# Mutating a minibinder against a VapC family toxin

The target is a type II toxin-antitoxin system VapC family toxin from Methanomicrobiales.

Target sequence: MKVYLDVCCLCRPFDDQRFNRIRIEAEAVIAILNGGMEGWELIGSEIIGYEIARIPDEERRRSVEGLLQFTQGPVMIDEATTDRARTFNEIGIDAFDALHLATAESVGAVFLTTDDALIKVIMNHADKISTKVYNPVQWLMEVTICGSKDAQ

Starting binder, the first reference: QREEYKKEFAEILRELNEMAASGKFSREEFDELFSRFKKVAAYMFDDQDKVFEVMDSYQFFYKVEDQLQ

Structure prediction before any mutation:
């Protein structure tokens, strides 16, 4: 199973843990990163790299970069994927999110994000966007439940 | 600062077009131009409207690099 974590997910462990939602999401992201040894492919991409490089705080940037050691790749973006991202951008998805989403689609990965607005936009355009999208907490719960069922 | 990277980006693209058209350049010349581009690209990614232009430019650099074999 291929999993694409957007940069907001990768940042969660280094966000303000005093907020309950951020702490819960960070724990889910950490569990997902560790679960890659259980046969999950965690997809890295050049788009993730470009976005991380824009983090202004050096300590935070290096910390987030360190999480890339758990990912495969990076996937390099070709012209077809960029063209696909343009179609997502035309329906209102920000350019970087559109590039992440198109990259996840191109490799058949599930797309994980903590951005509720982005999730809603993707779900509202399910006729145009085939990528499965989840919050990392939701995905981890569903994979755990589904994995138990698959064991049968 | 916005104005300075626009001029550098335009110059980089002009030089890249010359490399593509002539096919006569070294690995060292290509790597230097790509390094200049990556620095400008970091600033351009802050502008939502420029992101796809930067991605197109990356694709162009990859195509020119293929000419080196």
């Amino acid at each position: 199973m291929k999993v694409y974590l957007d940069v907001c997910c990768l940042c969660r462990p280094f966000d303000d843990q005093r907020f309950n939602r951020i702490r819960i999401e960070a724990e889910a992201v950490i569990a997902i990163l560790n679960g890659g040894m259980e046969g999950w492919e965690l997809i890295g991409s050049e788009i993730i790299g470009y976005e991380i490089a824009r983090i202004p705080d050096e300590e935070r940037r290096r910390s987030v970069e360190g999480l890339l050691q758990f990912t495969q790749g990076p996937v390099m973006i070709d012209e077809a994927t960029t063209d696909r991202a343009r179609t997502f951008n035309e329906i209102g998805i920000d350019a970087f999110d559109a590039l992440h989403l198109a990259t996840a689609e191109s490799v058949g990965a599930v797309f994980l994000t903590t951005d509720d607005a982005l999730i809603k936009v993707i779900m509202n355009h399910a006729d145009k966007i085939s990528t499965k999208v989840y919050n990392p907490v939701q995905w981890l719960m569903e994979v755990t439940i589904c994995g138990s069922k698959d064991a049968q | 600062q916005r104005e300075e990277y626009k001029k550098e980006f335009a110059e980089i693209l002009r030089e890249l077009n010359e490399m593509a058209a002539s096919g006569k350049f070294s690995r060292e010349e290509f790597d230097e131009l790509f390094s200049r581009f990556k620095k400008v690209a970091a600033y351009m990614f802050d502008d939502q409207d420029k992101v796809f232009e930067v991605m197109d430019s990356y694709q162009f650099f990859y195509k020119v690099e293929d000419q080196l074999q």

All structures and binding outcomes here are model predictions, and experiments might show something different.

1. Is F45L/Q48E a good idea or a bad idea for binding? A good idea: predicted affinity rises. At the binder's position 45, in helix 2, leucine keeps phenylalanine's contacts with target R54 and F96, loses Y50 in this model, and adds a backbone hydrogen bond to R54. In helix 3, E48 keeps glutamine's hydrogen bond to the backbone of target A95, but brings a negative charge near target D94. The pair wins despite that possible repulsion, though neither mutation can be credited alone. This mutant becomes the reference.

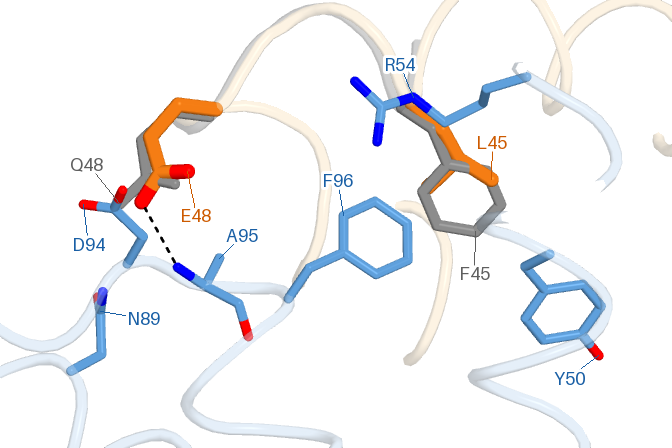
F45L/Q48E near target Y50, R54, D94, A95 and F96, with old side chains gray, new ones orange and target residues blue. Here and below, any dashes link polar atoms that lie close in one sampled model; the text follows the consensus of the predictions, so the two can differ.

2. Were the binder to carry D46S, how would it fare against the target? Likely worse than the reference. The binder's D46, in helix 2, forms a salt bridge with target R54, whereas the small, uncharged serine hardly reaches that arginine. Losing the charge pair probably explains the drop, and a new contact between binder M55 and target F96 does not make up for it. D46 stays.

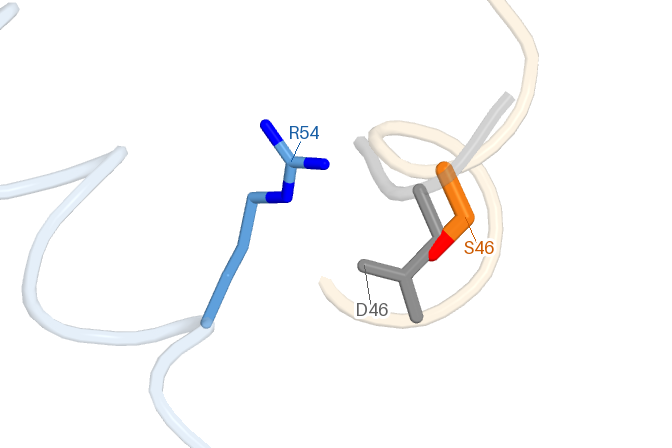
D46S beside target R54.

3. Should E48A/F52M be considered a downgrade from the reference? Yes, a large predicted downgrade. The binder's F52, in helix 3, normally nestles among target T82, A85, R86, N89, A95 and L99, while E48 hydrogen bonds to the A95 backbone. The mutant cannot be placed reliably on the target, so it has no new contacts to interpret. Flexible methionine may fill the site less well than a flat ring, and alanine gives up a polar side chain. Either could matter, and neither is kept.

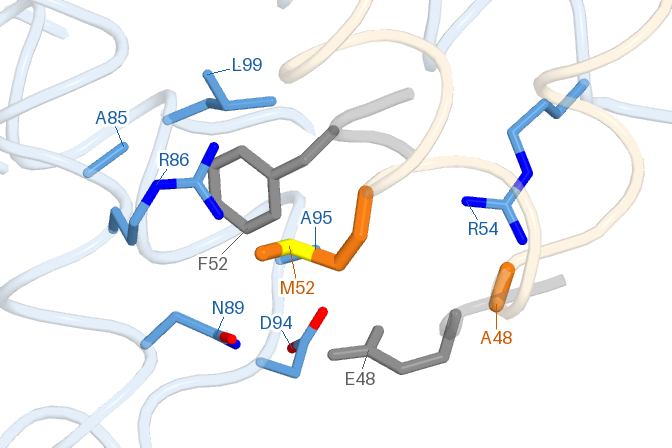
E48A/F52M with target A85, R86, N89, D94, A95 and L99.

4. Is D46Q/Y58F favourable or unfavourable for binding? Strongly unfavourable, by prediction. Glutamine at binder position 46 only grazes target R54, so the salt bridge disappears, as it did with serine. In helix 3, F58 keeps tyrosine's contact with target Y50 and adds I77. The lost charge is the likelier culprit, although a cost from removing the tyrosine hydroxyl cannot be excluded. The reference stands.

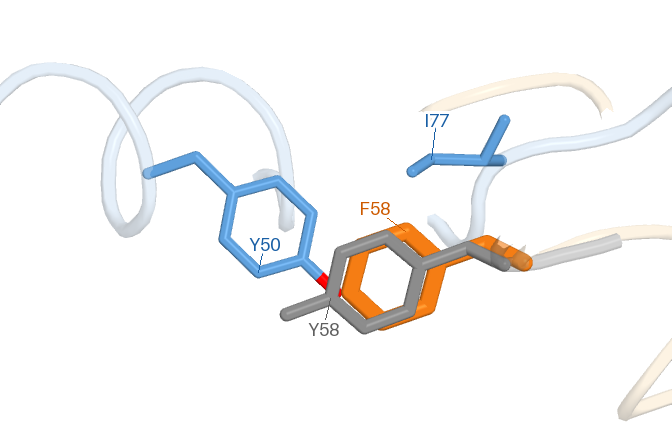
The Y58F mutation with target Y50 and I77.

5. Does binding go up, go down or stay flat after Y58L/Y62H? Up, according to the model. Both sites lie in the binder's helix 3. Y58 rested against target Y50 alone, whereas L58 also reaches E46 and I77. H62 retains tyrosine's hydrogen bond to target E46 and its contact with M76, and now lies against E46 as well. Elsewhere, binder M55 gains target F96, and binder Q59 gains target E79 while losing a hydrogen bond to the D78 backbone. The smaller side chains may let the helix settle more snugly. Both mutations enter the reference.

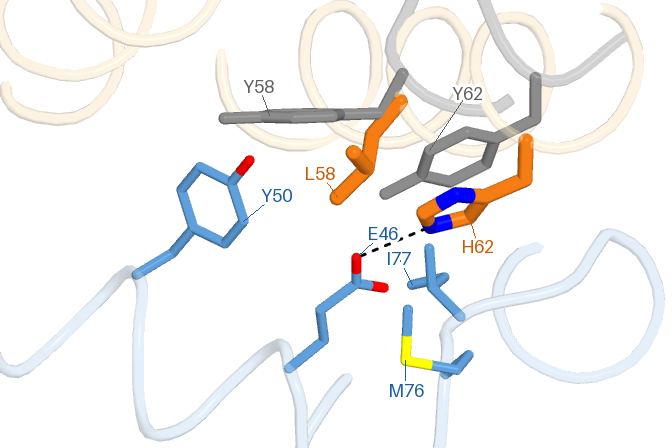
Y58L/Y62H with target E46, Y50, M76 and I77.

6. Is complex formation favoured or disfavoured by K38I/E48S? It is predicted to be heavily disfavoured. In the binder's helix 2, I38 leans on target Y50, which lysine only brushed. S48 escapes the like charge of target D94, but loses the hydrogen bond to the A95 backbone and most of its contact with that residue. This suggests that reaching A95 matters more than avoiding D94, although K38I may share the blame. Both mutations are dropped.

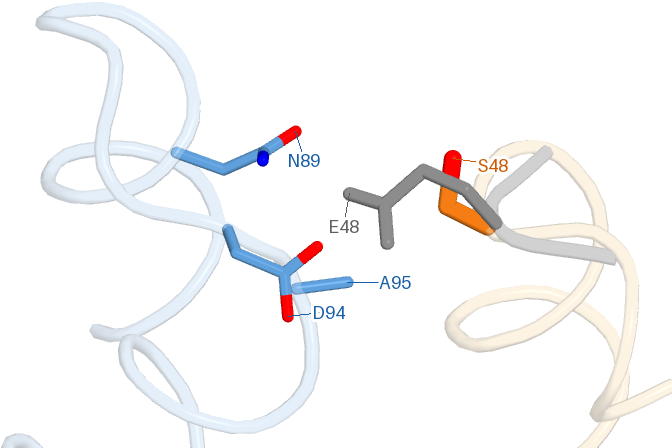
The E48S mutation with target N89, D94 and A95.

7. Would L45F/F52A be a good idea or a bad idea? A bad idea: predicted binding drops sharply. No dependable bound structure emerges. In the reference, binder L45 meets target Y50, R54 and F96, and binder F52 fills the site around target A85, A95 and L99. The starting design accommodated phenylalanine at 45, so suspicion falls mainly on alanine at 52, which would leave much of that site empty. The reference is unchanged.

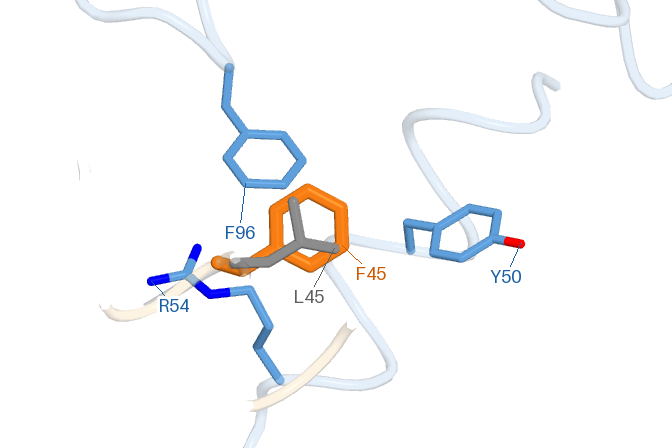
The L45F mutation near target Y50, R54 and F96, with the mutant laid onto the earlier design's pose.

8. How would a binder carrying A21E fare? Likely on par with the reference. Position 21 is in the binder's helix 1, and neither alanine nor glutamate makes lasting contact with the target, so the added charge has no evident partner. Binder E48 moves against target D94, with no clear consequence. A21 is retained.

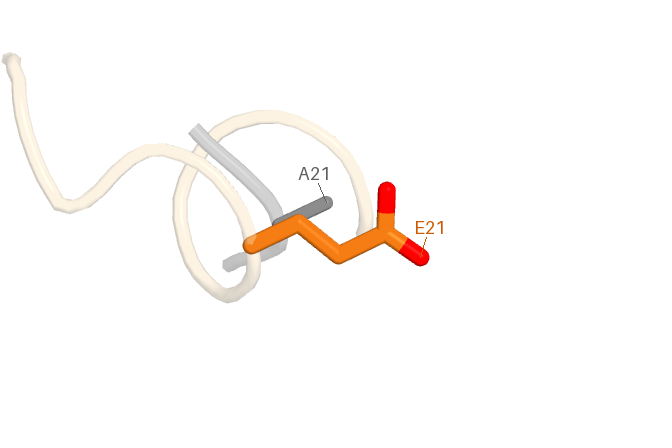
A21E, with no target residue close enough to be drawn.

9. Does F34K/H62K count as a downgrade? Yes, a steep one in the prediction. The binder's F34, in helix 2, skims target Y50, and K34 loses even that. K62 makes a salt bridge with target E46 and a hydrogen bond to the I77 backbone, but gives up histidine's close fit against E46 and M76. Binder L58 also loses target E46 and I77, and binder M55 loses F96. The new polar bonds apparently cannot repay the lost packing, though replacing a hydrophobic residue at 34 might also unsettle the binder's fold. Neither mutation is carried forward.

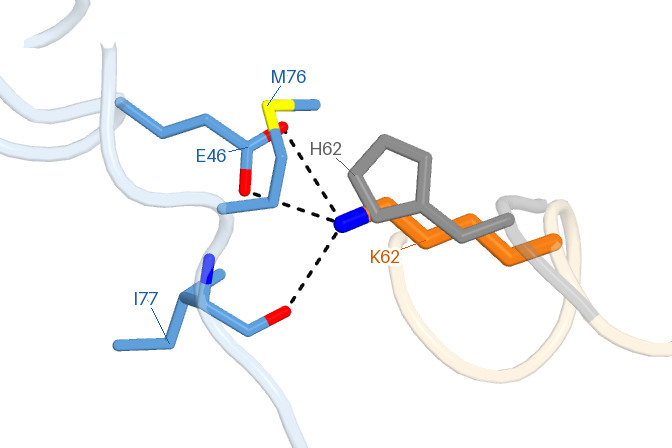
The H62K mutation with target E46, M76 and I77.

10. Is L45Y/F52Y favourable or unfavourable? The model finds it very unfavourable. The binder's position on the target becomes uncertain, so contacts cannot explain the result. Tyrosine adds bulk and a hydroxyl both where L45 meets target Y50 and F96 and where F52 meets target A85 and L99. Either site might object, and the reference stays.

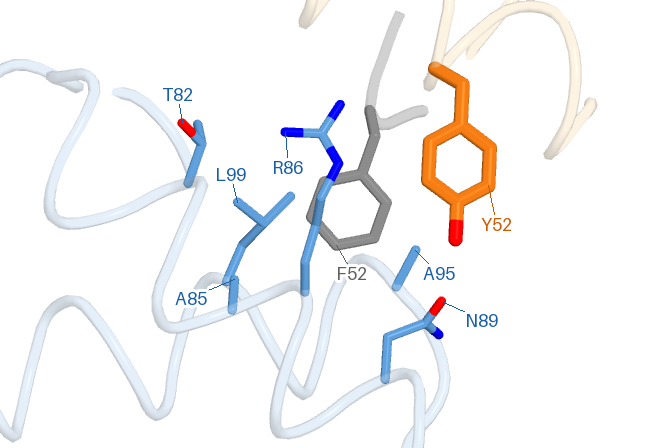
The F52Y mutation near target A85, R86, N89, A95 and L99, with the mutant laid onto the earlier design's pose.

11. Is binding up, down or flat after F52Y alone? Far down, by prediction. The binder's Y52 keeps all of phenylalanine's neighbours, adds target T82 and hydrogen bonds to the backbone of target A85. However, binder M55 loses target F96 and binder Q59 loses target E79, while binder E48 presses against the like-charged D94. Fitting the hydroxyl into a snug site may nudge the helix out of place. This mutation is enough to cause a large predicted loss despite its extra hydrogen bond, and F52 stays.

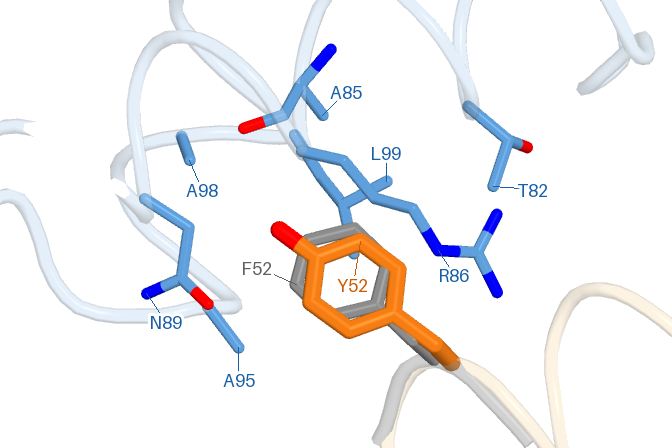
F52Y among target T82, A85, R86, N89, A95 and L99.

12. Does Q59A favour or disfavour complex formation? It favours it, in the model. The binder's Q59, in helix 3, touches target D78 and E79 and hydrogen bonds to the E79 backbone. Alanine gives up that bond and sits against I77 and D78. Nearby, binder D56 gains a hydrogen bond to target T82, and binder H62 reaches I77. A small, helix-friendly residue probably lets this stretch approach the target's loop more closely. Q59A joins the reference.

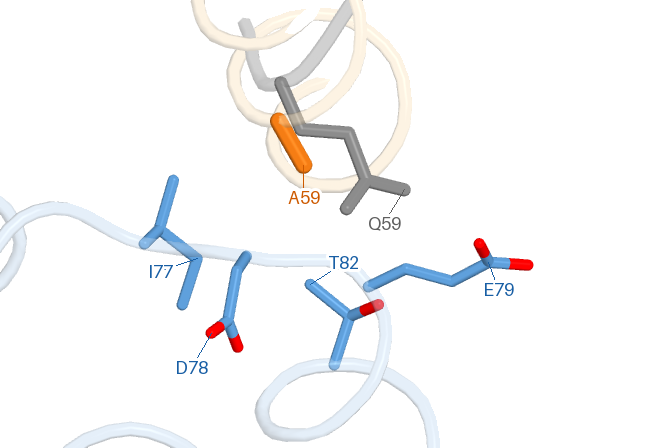
Q59A with target I77, D78, E79 and T82.

13. Is V51M/F52K a good or a bad idea for binding? A bad one: computed binding falls a long way. The model finds no convincing arrangement of the complex. In the reference, binder V51 rests against target A95 and F96, beside F52. Lysine at 52 would put a positive charge into a largely nonpolar site next to target R86, which plausibly explains the loss. The longer methionine is not tested separately, and both mutations are discarded.

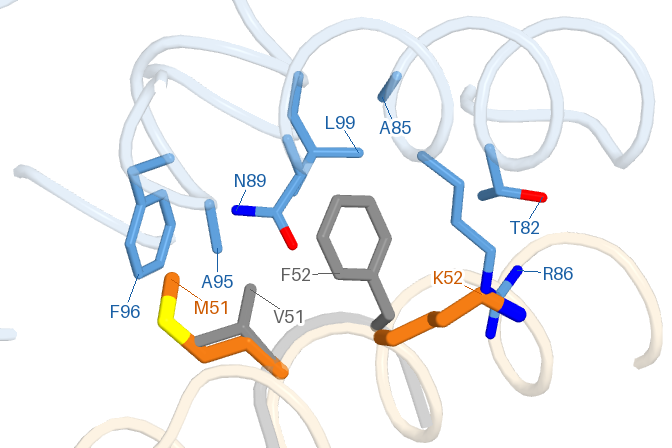
V51M/F52K near target A85, R86, A95, F96 and L99, with the mutant laid onto the earlier design's pose.

14. Were the binder to carry L13Y/K50L, how would it compare? Likely level with the reference. The binder's positions 13, in helix 1, and 50, in helix 3, have no persistent contact with the target before or after mutation. That probably explains why such different side chains change so little. The reference is kept.

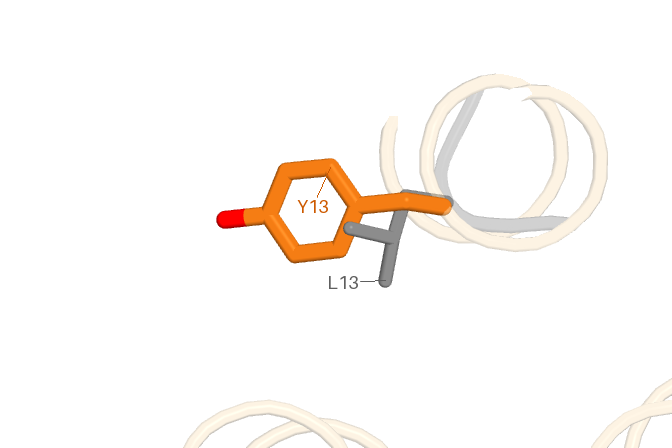
The L13Y mutation, with no target residue close enough to be drawn.

15. Should E53A be considered a downgrade? No, it is predicted to be essentially a lateral move. The binder's E53, in helix 3, makes only glancing contact with target R86, and alanine makes no stable contact. Opposite charges seem to contribute little when so loosely paired. The mutation is not adopted.

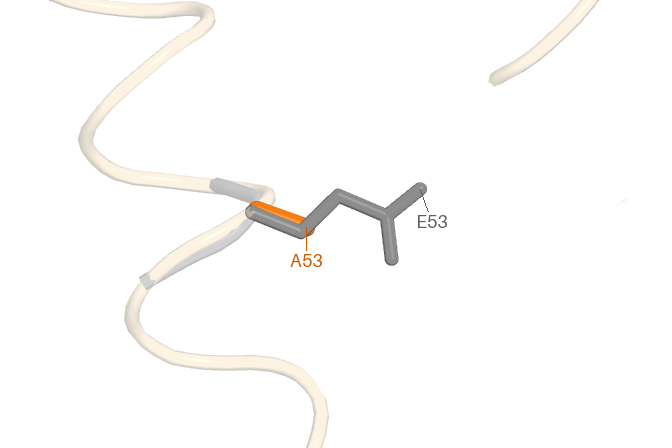
E53A, with no target residue close enough to be drawn.

16. Is N17Q/Q67M favourable or unfavourable for binding? Neither; it looks neutral in the model. The binder's position 17, in helix 1, and position 67, near the end of helix 3, stay clear of the target with either old or new side chains. The reference again stands.

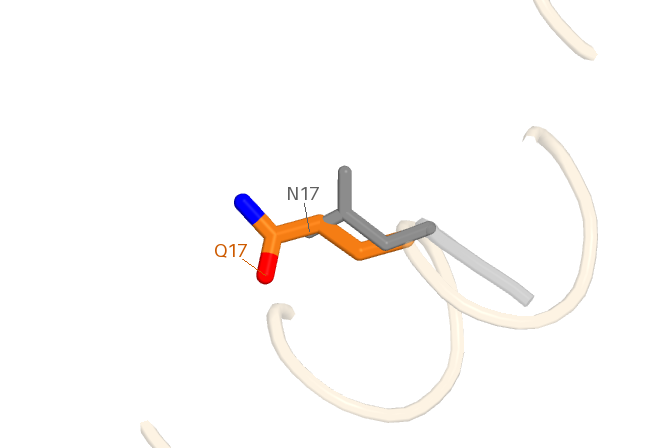
The N17Q mutation, with no target residue close enough to be drawn.

The best design is the reference set by mutant 12, carrying F45L/Q48E/Y58L/Q59A/Y62H. It is predicted to bind far better than the starting design, with a confidently modelled interface.

Final binder: QREEYKKEFAEILRELNEMAASGKFSREEFDELFSRFKKVAAYMLDDEDKVFEVMDSLAFFHKVEDQLQ

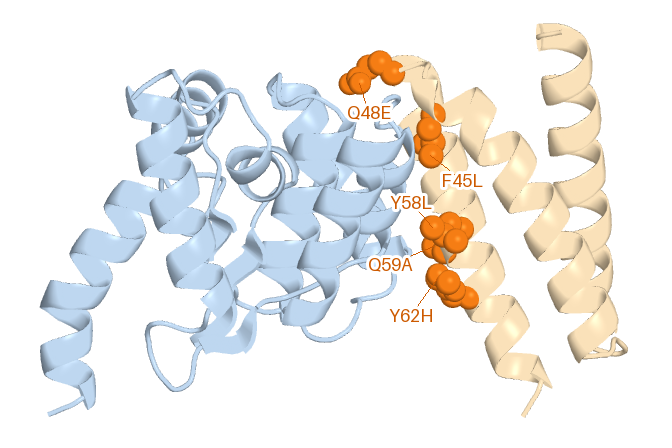
The whole final complex, with the target pale blue, the binder pale orange and side chains that differ from the start as orange spheres.

The predictions favour a hydrophobic core supplied by the binder's helix 3 and the end of helix 2. Position 52 needs phenylalanine, set among target A85, R86, N89, A95 and L99. Every mutant replacing it fares far worse, although only tyrosine is tested alone. Binder L45, V51 and M55 surround target F96, with M55 also reaching I47, Y50 and L99. Further along, the models prefer compact residues: L58 against target Y50 and I77, A59 against the I77 and D78 loop, and H62 hydrogen bonded to target E46. The evidence for L58 and H62 comes only as a pair.

Around that core, the predictions favour aspartate at binder position 46, paired with target R54, and a side chain at 48 long enough to hydrogen bond to the target's A95 backbone. Binder D56, never mutated, engages target R86 and T82. The changes to avoid are neutralising D46, altering F52 and, less certainly, shortening E48 or placing lysine at 62. An added polar bond is a poor trade when neighbouring packing suffers, and the mutations tried away from the interface bring no predicted gain.